Editing a minibinder against a bulb-type lectin domain

The target was a bulb-type lectin domain-containing protein from Neopterygii.

Target sequence: MSVNFLSKDQELRKGDYLMSNNKQWKAIFQNDGNFVIYGWKPVWASDTYGTDVFRLVMQEDCNLVLYNKDEQARWHTNTHVNGDFRSRLQLTDDGKLLVYKAGEELWSSANSKGIKH

Starting minibinder: QSEPLRIQLEFMLENPELLKIFAKYLELREAGKDTSELEQQPQQAPGGFINPAEIFEAARQDPEIVEAARRLR

Here is the predicted structure of the unmutated complex.
């Protein structure tokens, strides 16, 4: 059974994905390094294809980060906060990725592509 | 086939709601009707590496997807 969320300190590796509860949306960390939301067509991407990214981490500081193998950030949502929280990345039934801080929405794919380094 | 096309086509085959969109495209095309609304690209599609026209053309070349779409109709 596929899940629609990533809890604090969990990660996606290349080939891993989230699936919305209604099964109409898939957010996948691709082998080419891109992180893409697919519906009937692609609707959003981190635009990190061709980079050396290795893992996507939902951090307890509420930042969502694509790291390479050397722990260098290549992309992030810029949502870090001081402290450690029950952060969450969620793929919604309307095809959005949301980053939460203990239930409070901090970031949405609907209005951001994230920040590349 | 590119990785984005492969992912999209596999997702389409796995999901009847997505396959219905392609089935509508096939129906219009076979009737000689305009398909341009289904093929529209957003004015800003900066994250999309493939567009609807590429998806439909690739799907039309895939016998398994075509057969599945025809059975939905």
């Amino acid at each position: 059974m596929s899940v629609n969320f990533l809890s604090k300190d969990q990660e996606l590796r290349k080939g891993d994905y989230l699936m919305s509860n209604n099964k109409q949306w898939k957010a996948i960390f691709q082998n080419d390094g891109n992180f893409v939301i697919y519906g009937w067509k692609p609707v959003w991407a981190s635009d990190t294809y061709g980079t050396d990214v290795f893992r996507l981490v939902m951090q307890e500081d509420c930042n969502l980060v694509l790291y390479n193998k050397d722990e260098q950030a290549r992309w992030h949502t810029n949502t870090h906060v001081n402290g450690d929280f029950r952060s969450r990345l969620q793929l919604t039934d309307d095809g959005k990725l949301l980053v939460y801080k203990a239930g409070e929405e901090l970031w949405s794919s609907a209005n951001s592509k994230g920040i590349k380094h | 086939q590119s990785e984005p096309l492969r992912i999209q086509l596999e997702f389409m085959l796995e999901n009847p709601e997505l396959l219905k969109i392609f089935a509508k495209y096939l129906e219009l095309r076979e009737a000689g009707k305009d398909t341009s609304e289904l093929e529209q690209q957003p004015q800003q599609a900066p994250g999309g590496f493939i567009n609807p026209a590429e998806i439909f053309e690739a799907a039309r070349q895939d016998p398994e997807i075509v057969e599945a779409a025809r059975r939905l109709r």

Nothing here rests on binding measurements, as the structures and outcomes were all predicted.

The first variant was Gln8Ile, in the binder's first helix. Gln8 lay against target Tyr38 and Lys41 and hydrogen-bonded to the backbone of Gly39, Trp40 and Lys41. The predicted effect was strongly negative, and the binder could no longer be placed reliably. Isoleucine has no polar group, so it probably left that exposed loop backbone without a partner.

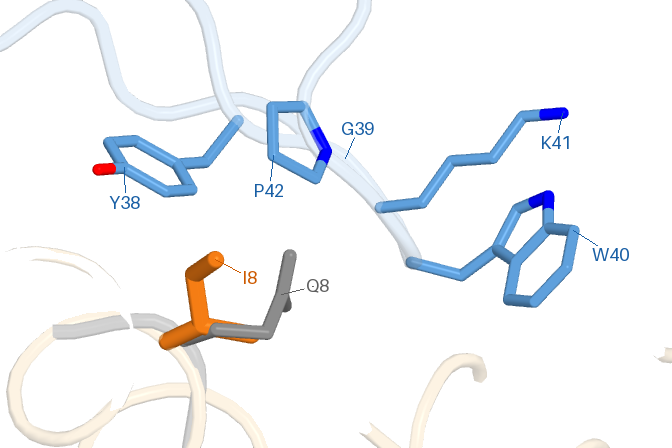
Gln8Ile, overlaid on the earlier pose, beside target Tyr38 to Pro42, with the old side chain gray, the new one orange and target residues blue. In every panel, a dashed line is a polar contact in that particular model; the description keeps to bonds found in a majority of the models.

Next came Leu18Ile with Phe49Pro. Leu18, in the second helix, touched target Gly39 and Trp40, while Phe49, in a binder loop, rested on target Asn34 and Tyr49. The pair brought a predicted gain and became the incumbent, the best design so far. Ile18 kept the same partners, Pro49 only grazed target Pro42, and binder Gln8 lost its bond to Trp40. These contacts did not explain the gain, and neither edit could be credited alone.

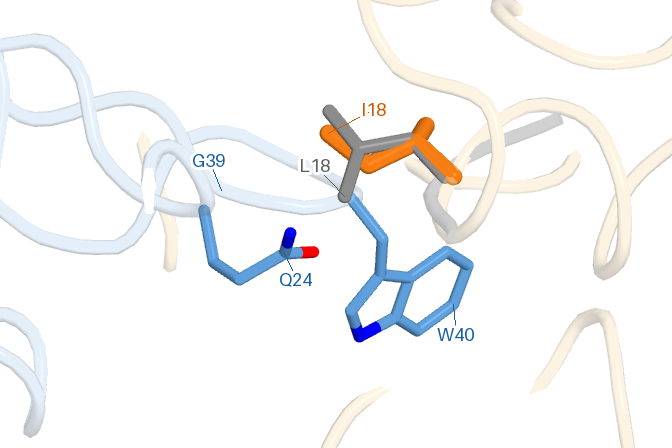
Leu18Ile near target Gln24, Gly39 and Trp40.

Ile21Tyr, Gln40Ala and Gln44Phe were tried together. Ile21, in the second helix, leaned on target Trp40, and the two loop glutamines had no lasting target contact. This variant was far inferior by the score. Tyr21 still met Trp40, but Phe56 in the binder's third helix lost it, and neither new loop residue found a steady partner. The larger tyrosine may have crowded Phe56 away.

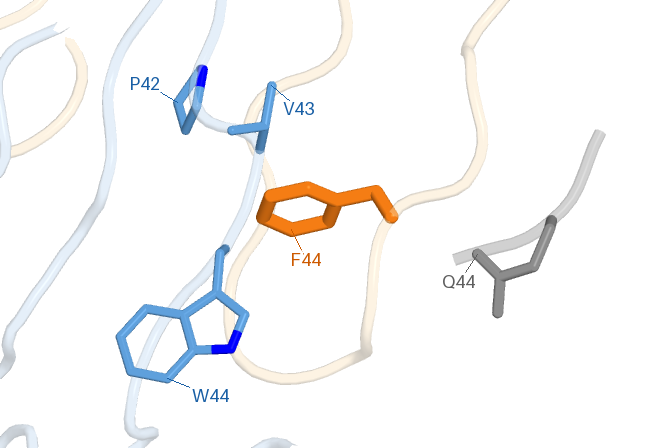
Gln44Phe near target Pro42, Val43 and Trp44, with the old binder overlaid on the new pose.

Another variant combined Gln8Arg and Ile50Gly. Gln8 touched target Tyr38 and Lys41 and bonded to the Gly39 backbone, and Ile50, in the binder loop, contacted target Pro42. A large predicted loss followed, with no dependable binding mode. Arginine would put a positive charge near Lys41, and glycine would remove a hydrophobic contact while loosening the loop. Either could have been responsible.

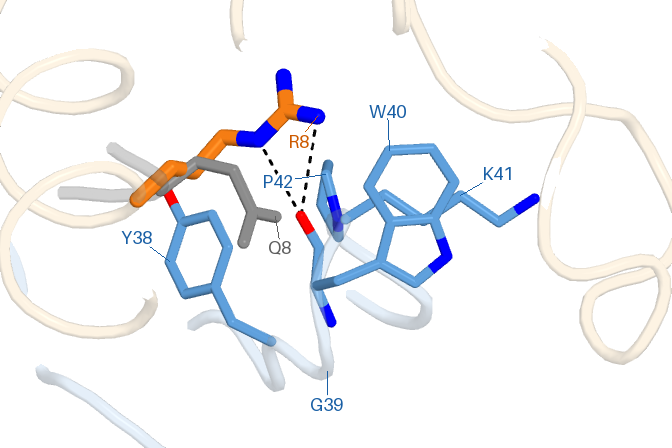
Gln8Arg beside target Tyr38 to Pro42.

Ile21Tyr was then made alone, replacing the isoleucine that sat against target Trp40. Its predicted effect was sharply negative. Once more Tyr21 reached Trp40 while binder Phe56 lost contact with it. The tyrosine was therefore enough to do harm in this background, perhaps because the two binder rings competed for space around one tryptophan.

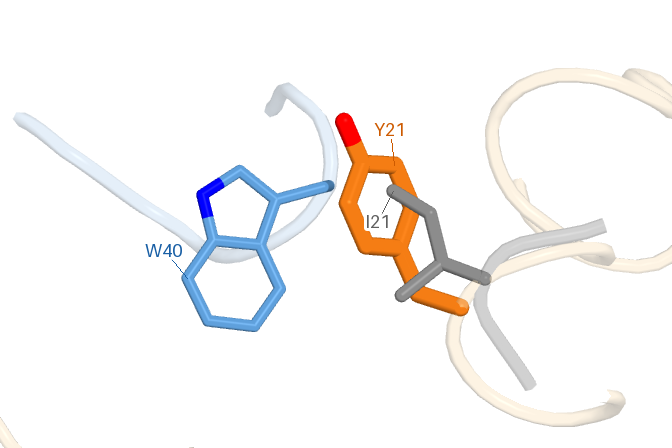
Ile21Tyr against target Trp40.

Phe11Leu changed a first-helix residue that spanned target Met19, Gln24, Trp25, Lys26, Tyr38 and Gly39. The result was inferior by the score. Leucine no longer reached Gln24 or Trp25, and the salt bridge from binder Glu14 to target Lys26 disappeared too. A broad, flat ring seemed to cover this patch better than a smaller branched side chain.

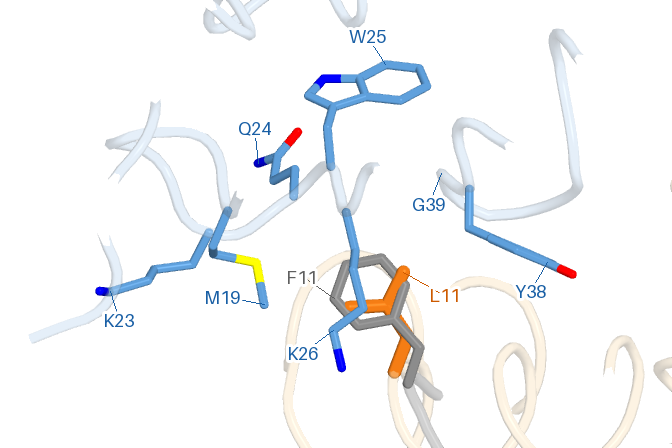
Phe11Leu among target Met19, Lys23 to Lys26, Tyr38 and Gly39.

The next variant joined Ile21Tyr and Gln40Ala with Ile50Pro. In the incumbent, Ile21 touched target Trp40, Gln40 had no steady partner, and Ile50 touched target Pro42. The predicted gain was large, and all three edits were carried forward. Tyr21 and Pro50 kept those partners, Ala40 made no steady contact, and this time Phe56 stayed on Trp40. Binder Pro46 gained a backbone hydrogen bond to target Tyr49 and binder Pro49 settled on target Ala45, although binder Gln8 and Pro42 lost touch with target Lys41.

A second proline beside Pro49 may have stiffened the loop in a useful shape and let the binder accommodate Tyr21, but no variant isolated it. An edit that was costly alone had become part of a favorable combination.

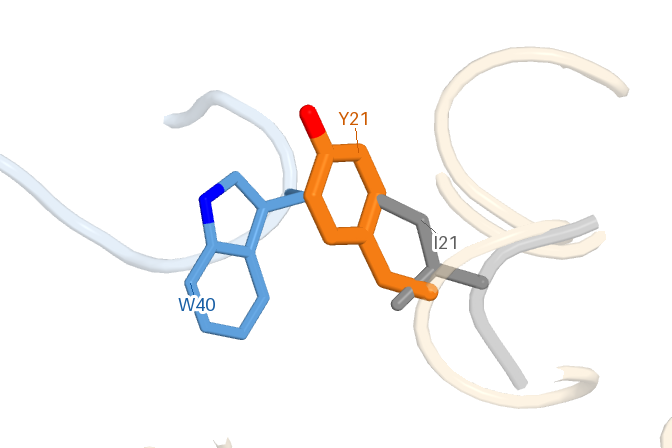
Ile21Tyr next to target Trp40.

Ile7Leu swapped isomers in the first helix, where Ile7 nestled against Ile28, Gln30 and Tyr38 on the target's strands. It produced a predicted loss. Leucine touched the same three residues, so the contacts gave no explanation, though isoleucine's branch near the backbone may have fitted the surface more closely.

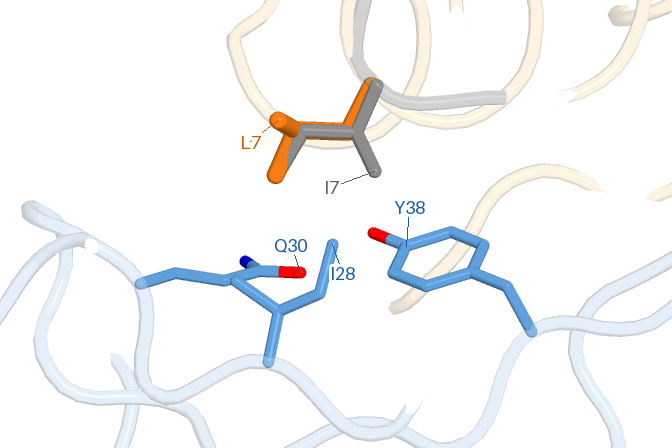
Ile7Leu with target Ile28, Gln30 and Tyr38.

Pro4Glu altered a residue near the start of that helix that only brushed target Gln30, Asp32 and Tyr38. The variant proved far inferior by the score, and its position on the target became uncertain. A new carboxylate close to target Asp32 and binder Glu3 could have been repelled, and the proline may also have helped to shape the helix's first turn.

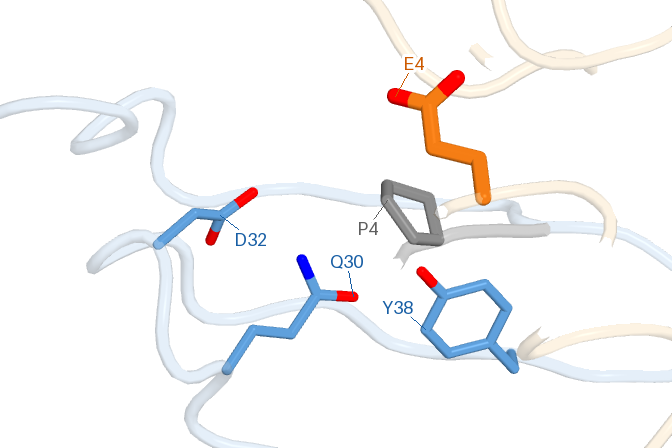
Pro4Glu near target Gln30, Asp32 and Tyr38.

Glu14Pro, Glu17Asn and Phe56Asp changed one residue in each helix. Glu14 formed a salt bridge with target Lys26, Glu17 lay against Gln24, and Phe56 against Trp40. Together they caused a large predicted loss, leaving no trustworthy model of the complex. Proline would remove the salt bridge and could distort the helix, while aspartate would put a charge where a ring had met the tryptophan. Their separate costs remained unknown.

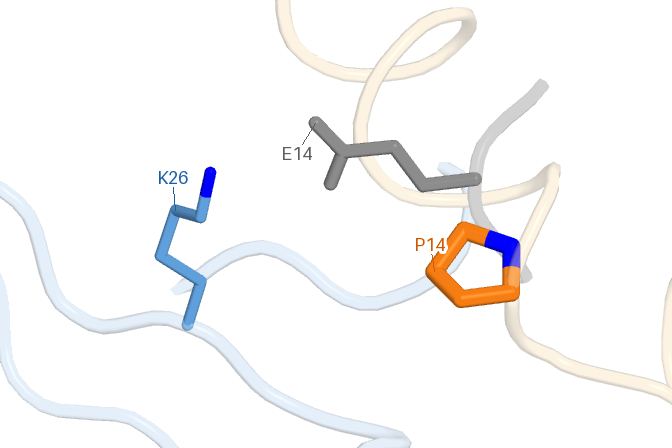
Glu14Pro beside target Lys26.

Gln8Arg returned, now with Ile18Trp and Pro46Trp. Gln8 contacted target Tyr38 and the Gly39 backbone, Ile18 touched Gly39 and Trp40, and the backbone of Pro46 bonded to target Tyr49. The predicted effect was heavily negative, with no clear docking position. Arginine may have been a poor substitute for the compact amide, but a bulky tryptophan at 18 or a reshaped loop at 46 could also have been to blame.

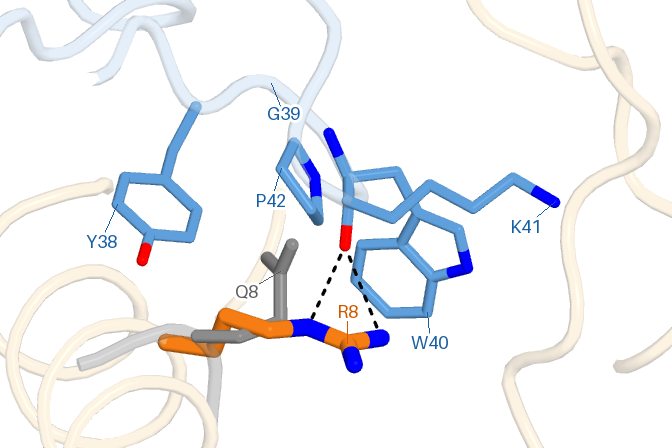
Gln8Arg facing target Tyr38 to Pro42.

Gln44Phe was tested by itself, at a binder loop position that still had no steady target contact. This variant was superior by the score and became the incumbent. Phe44 lay along target Pro42, Val43, Trp44 and Ala45, apparently covering enough nonpolar surface to outweigh three lost contacts: binder Pro50 with target Pro42, Pro52 with Trp40, and Ile55 with Lys41. The same edit had found no steady partner earlier, so its value probably depended on the loop's shape after Ile50Pro.

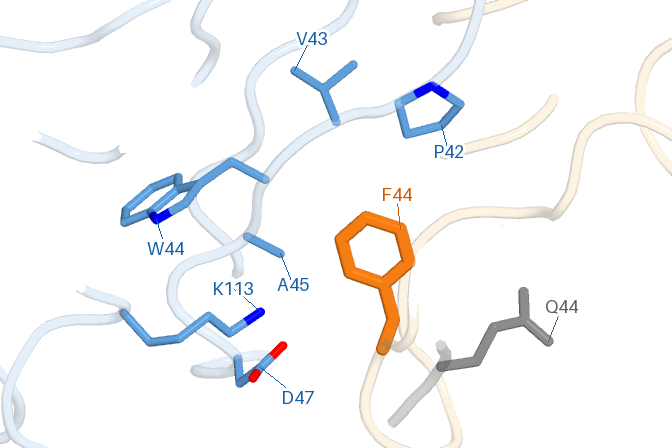
Gln44Phe with target Pro42 to Ala45, Asp47 and Lys113.

Glu17Met, Ile18Glu and Tyr21Ser all fell in the second helix. Glu17 touched target Gln24, Ile18 touched Gly39 and Trp40, and Tyr21 touched Trp40. The combination gave a predicted loss. All three positions kept their partners, and Glu18 added Gln24 and a hydrogen bond to the Trp40 backbone. The contacts lost with Gln44Phe returned, while binder Ile55 left target Pro42. A longer contact list was not enough, possibly because glutamate and serine made a poorer cover for the tryptophan than isoleucine and tyrosine.

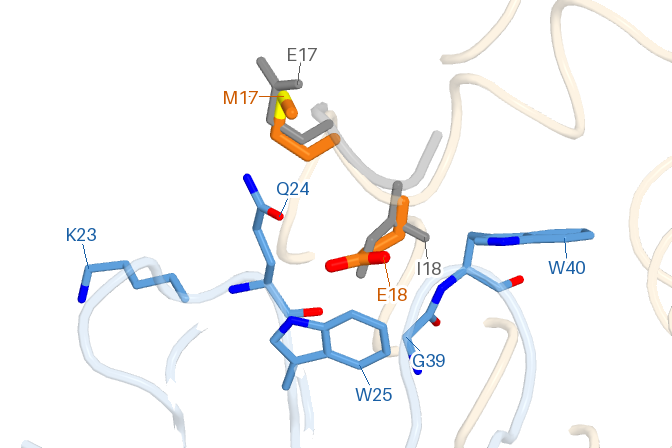
Ile18Glu and Glu17Met near target Lys23 to Trp25, Gly39 and Trp40.

Ala40Gln and Gln43His were paired in the binder loop, where Ala40 skimmed target Lys41 and Gln43 had no lasting partner. The predicted effect was neutral, and the incumbent was kept. Gln40 made a backbone hydrogen bond to Lys41 and His43 grazed target Lys113, while binder Pro49 lost target Ala45. Both positions appeared tolerant, which hinted that Gln40Ala had contributed little to the earlier gain, though opposing effects could have cancelled.

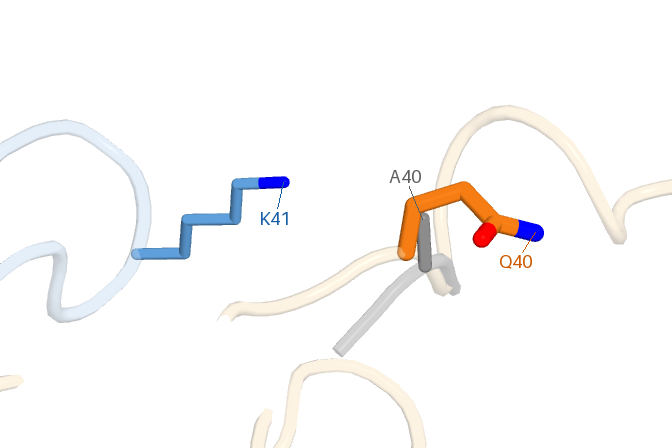
Ala40Gln beside target Lys41.

Glu3Lys reversed a charge in the first helix. Glu3 touched target Gln30 and Asn31 and hydrogen-bonded to the backbone of Asn31 and Asp32, while sitting close to Asp32's own negative charge. The variant suffered a large predicted loss and could not be positioned with any certainty. Lysine might have paired with Asp32, but it cannot accept hydrogen bonds from backbone NH groups as a carboxylate can. Those bonds likely mattered more than the repulsion.

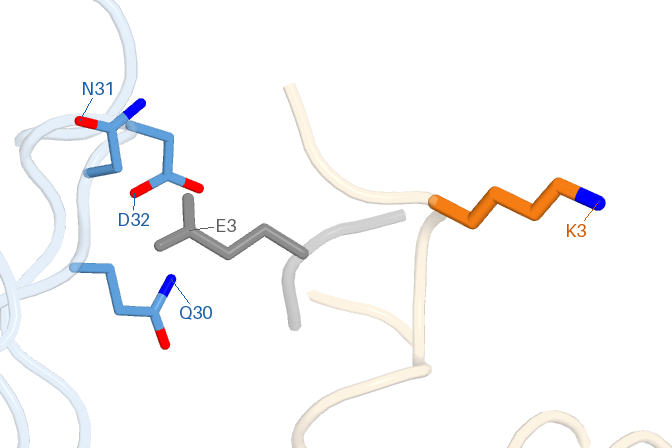
Glu3Lys, overlaid on the earlier pose, near target Gln30, Asn31 and Asp32.

Ile18Leu came with Gly48Val. Ile18 rested on target Gly39 and Trp40, and Gly48, in the binder loop, lightly touched target Asn34 and Tyr49. By the score this was far inferior, and no reliable pose emerged. Leucine had been accommodated at 18 in the starting design, so valine was the likelier culprit, perhaps blocking a backbone turn that needed glycine.

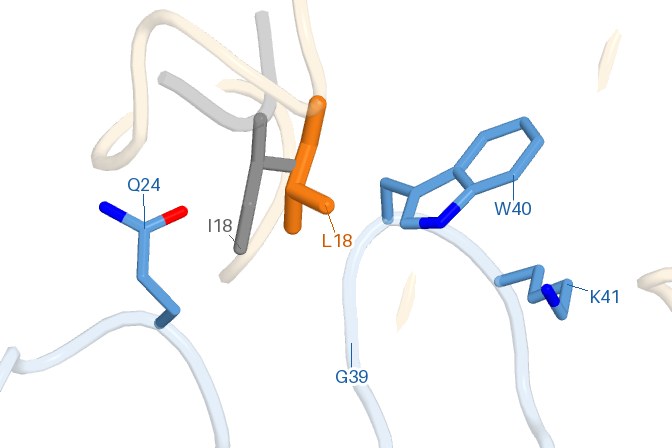
Ile18Leu near target Gln24 and Gly39 to Lys41.

Gln8Phe, Glu17Arg and Ile18Leu formed another variant. Gln8 touched target Tyr38 and bonded to the Gly39 backbone, Glu17 met Gln24, and Ile18 met Gly39 and Trp40. The predicted effect was strongly negative. Phe8 contacted Tyr38, Trp40 and Lys41 without the hydrogen bond, and Arg17 and Leu18 kept the same partners. Binder Glu3 gained a bond to target Asn31, and Pro49 reached target Tyr38. Losing the Gln8 amide was a plausible cause, consistent with Gln8Ile, although the other two edits may have contributed.

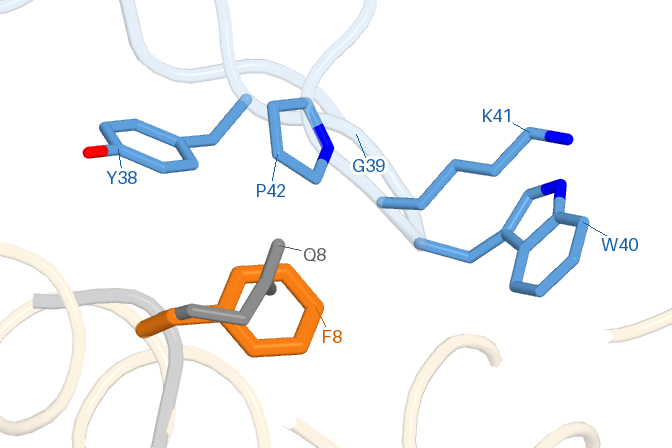
Gln8Phe beside target Tyr38 to Pro42.

The best design overall was the incumbent established by Gln44Phe alone. It carried Leu18Ile, Ile21Tyr, Gln40Ala, Gln44Phe, Phe49Pro and Ile50Pro, was far superior to the start by the score, and had a confidently predicted interface.

Final sequence: QSEPLRIQLEFMLENPEILKYFAKYLELREAGKDTSELEAQPQFAPGGPPNPAEIFEAARQDPEIVEAARRLR

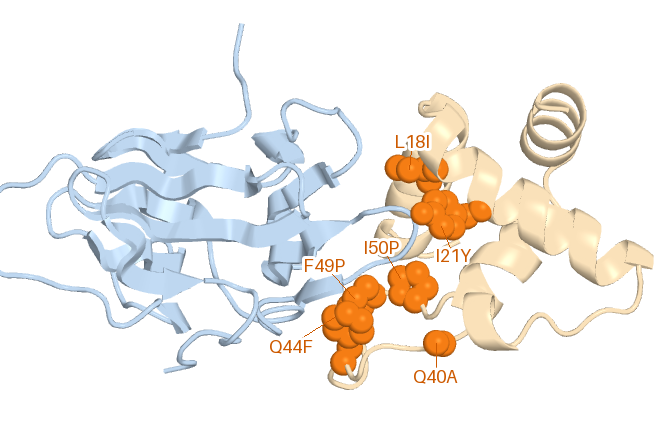
The final complex, with the target pale blue, the binder pale orange and the side chains that differ from the start as orange spheres.

For this target, the predictions favored keeping the binder's first helix as it began. That meant hydrogen-bonding side chains facing the target's loop backbone, with Glu3 at Asn31 and Asp32 and Gln8 at Gly39. It also meant Pro4 rather than another acid near Asp32, isoleucine at 7 against Ile28, Gln30 and Tyr38, and an aromatic ring at 11 over the patch around Met19 and Lys26.

Around target Trp40, the predictions favored hydrophobic cover from binder positions 18, 21 and 56, with tyrosine at 21 accepted only alongside the edited loop. In that loop they favored prolines at 46, 49 and 50 and glycine at 48, although none was tested alone, and Phe44 lying along target Pro42 to Ala45. Binder positions 40 and 43 looked flexible in their requirements. The changes they disfavored were replacing Gln8, reversing Glu3 on charge grounds alone, shrinking Phe11, and putting small or charged side chains around the target's Trp40.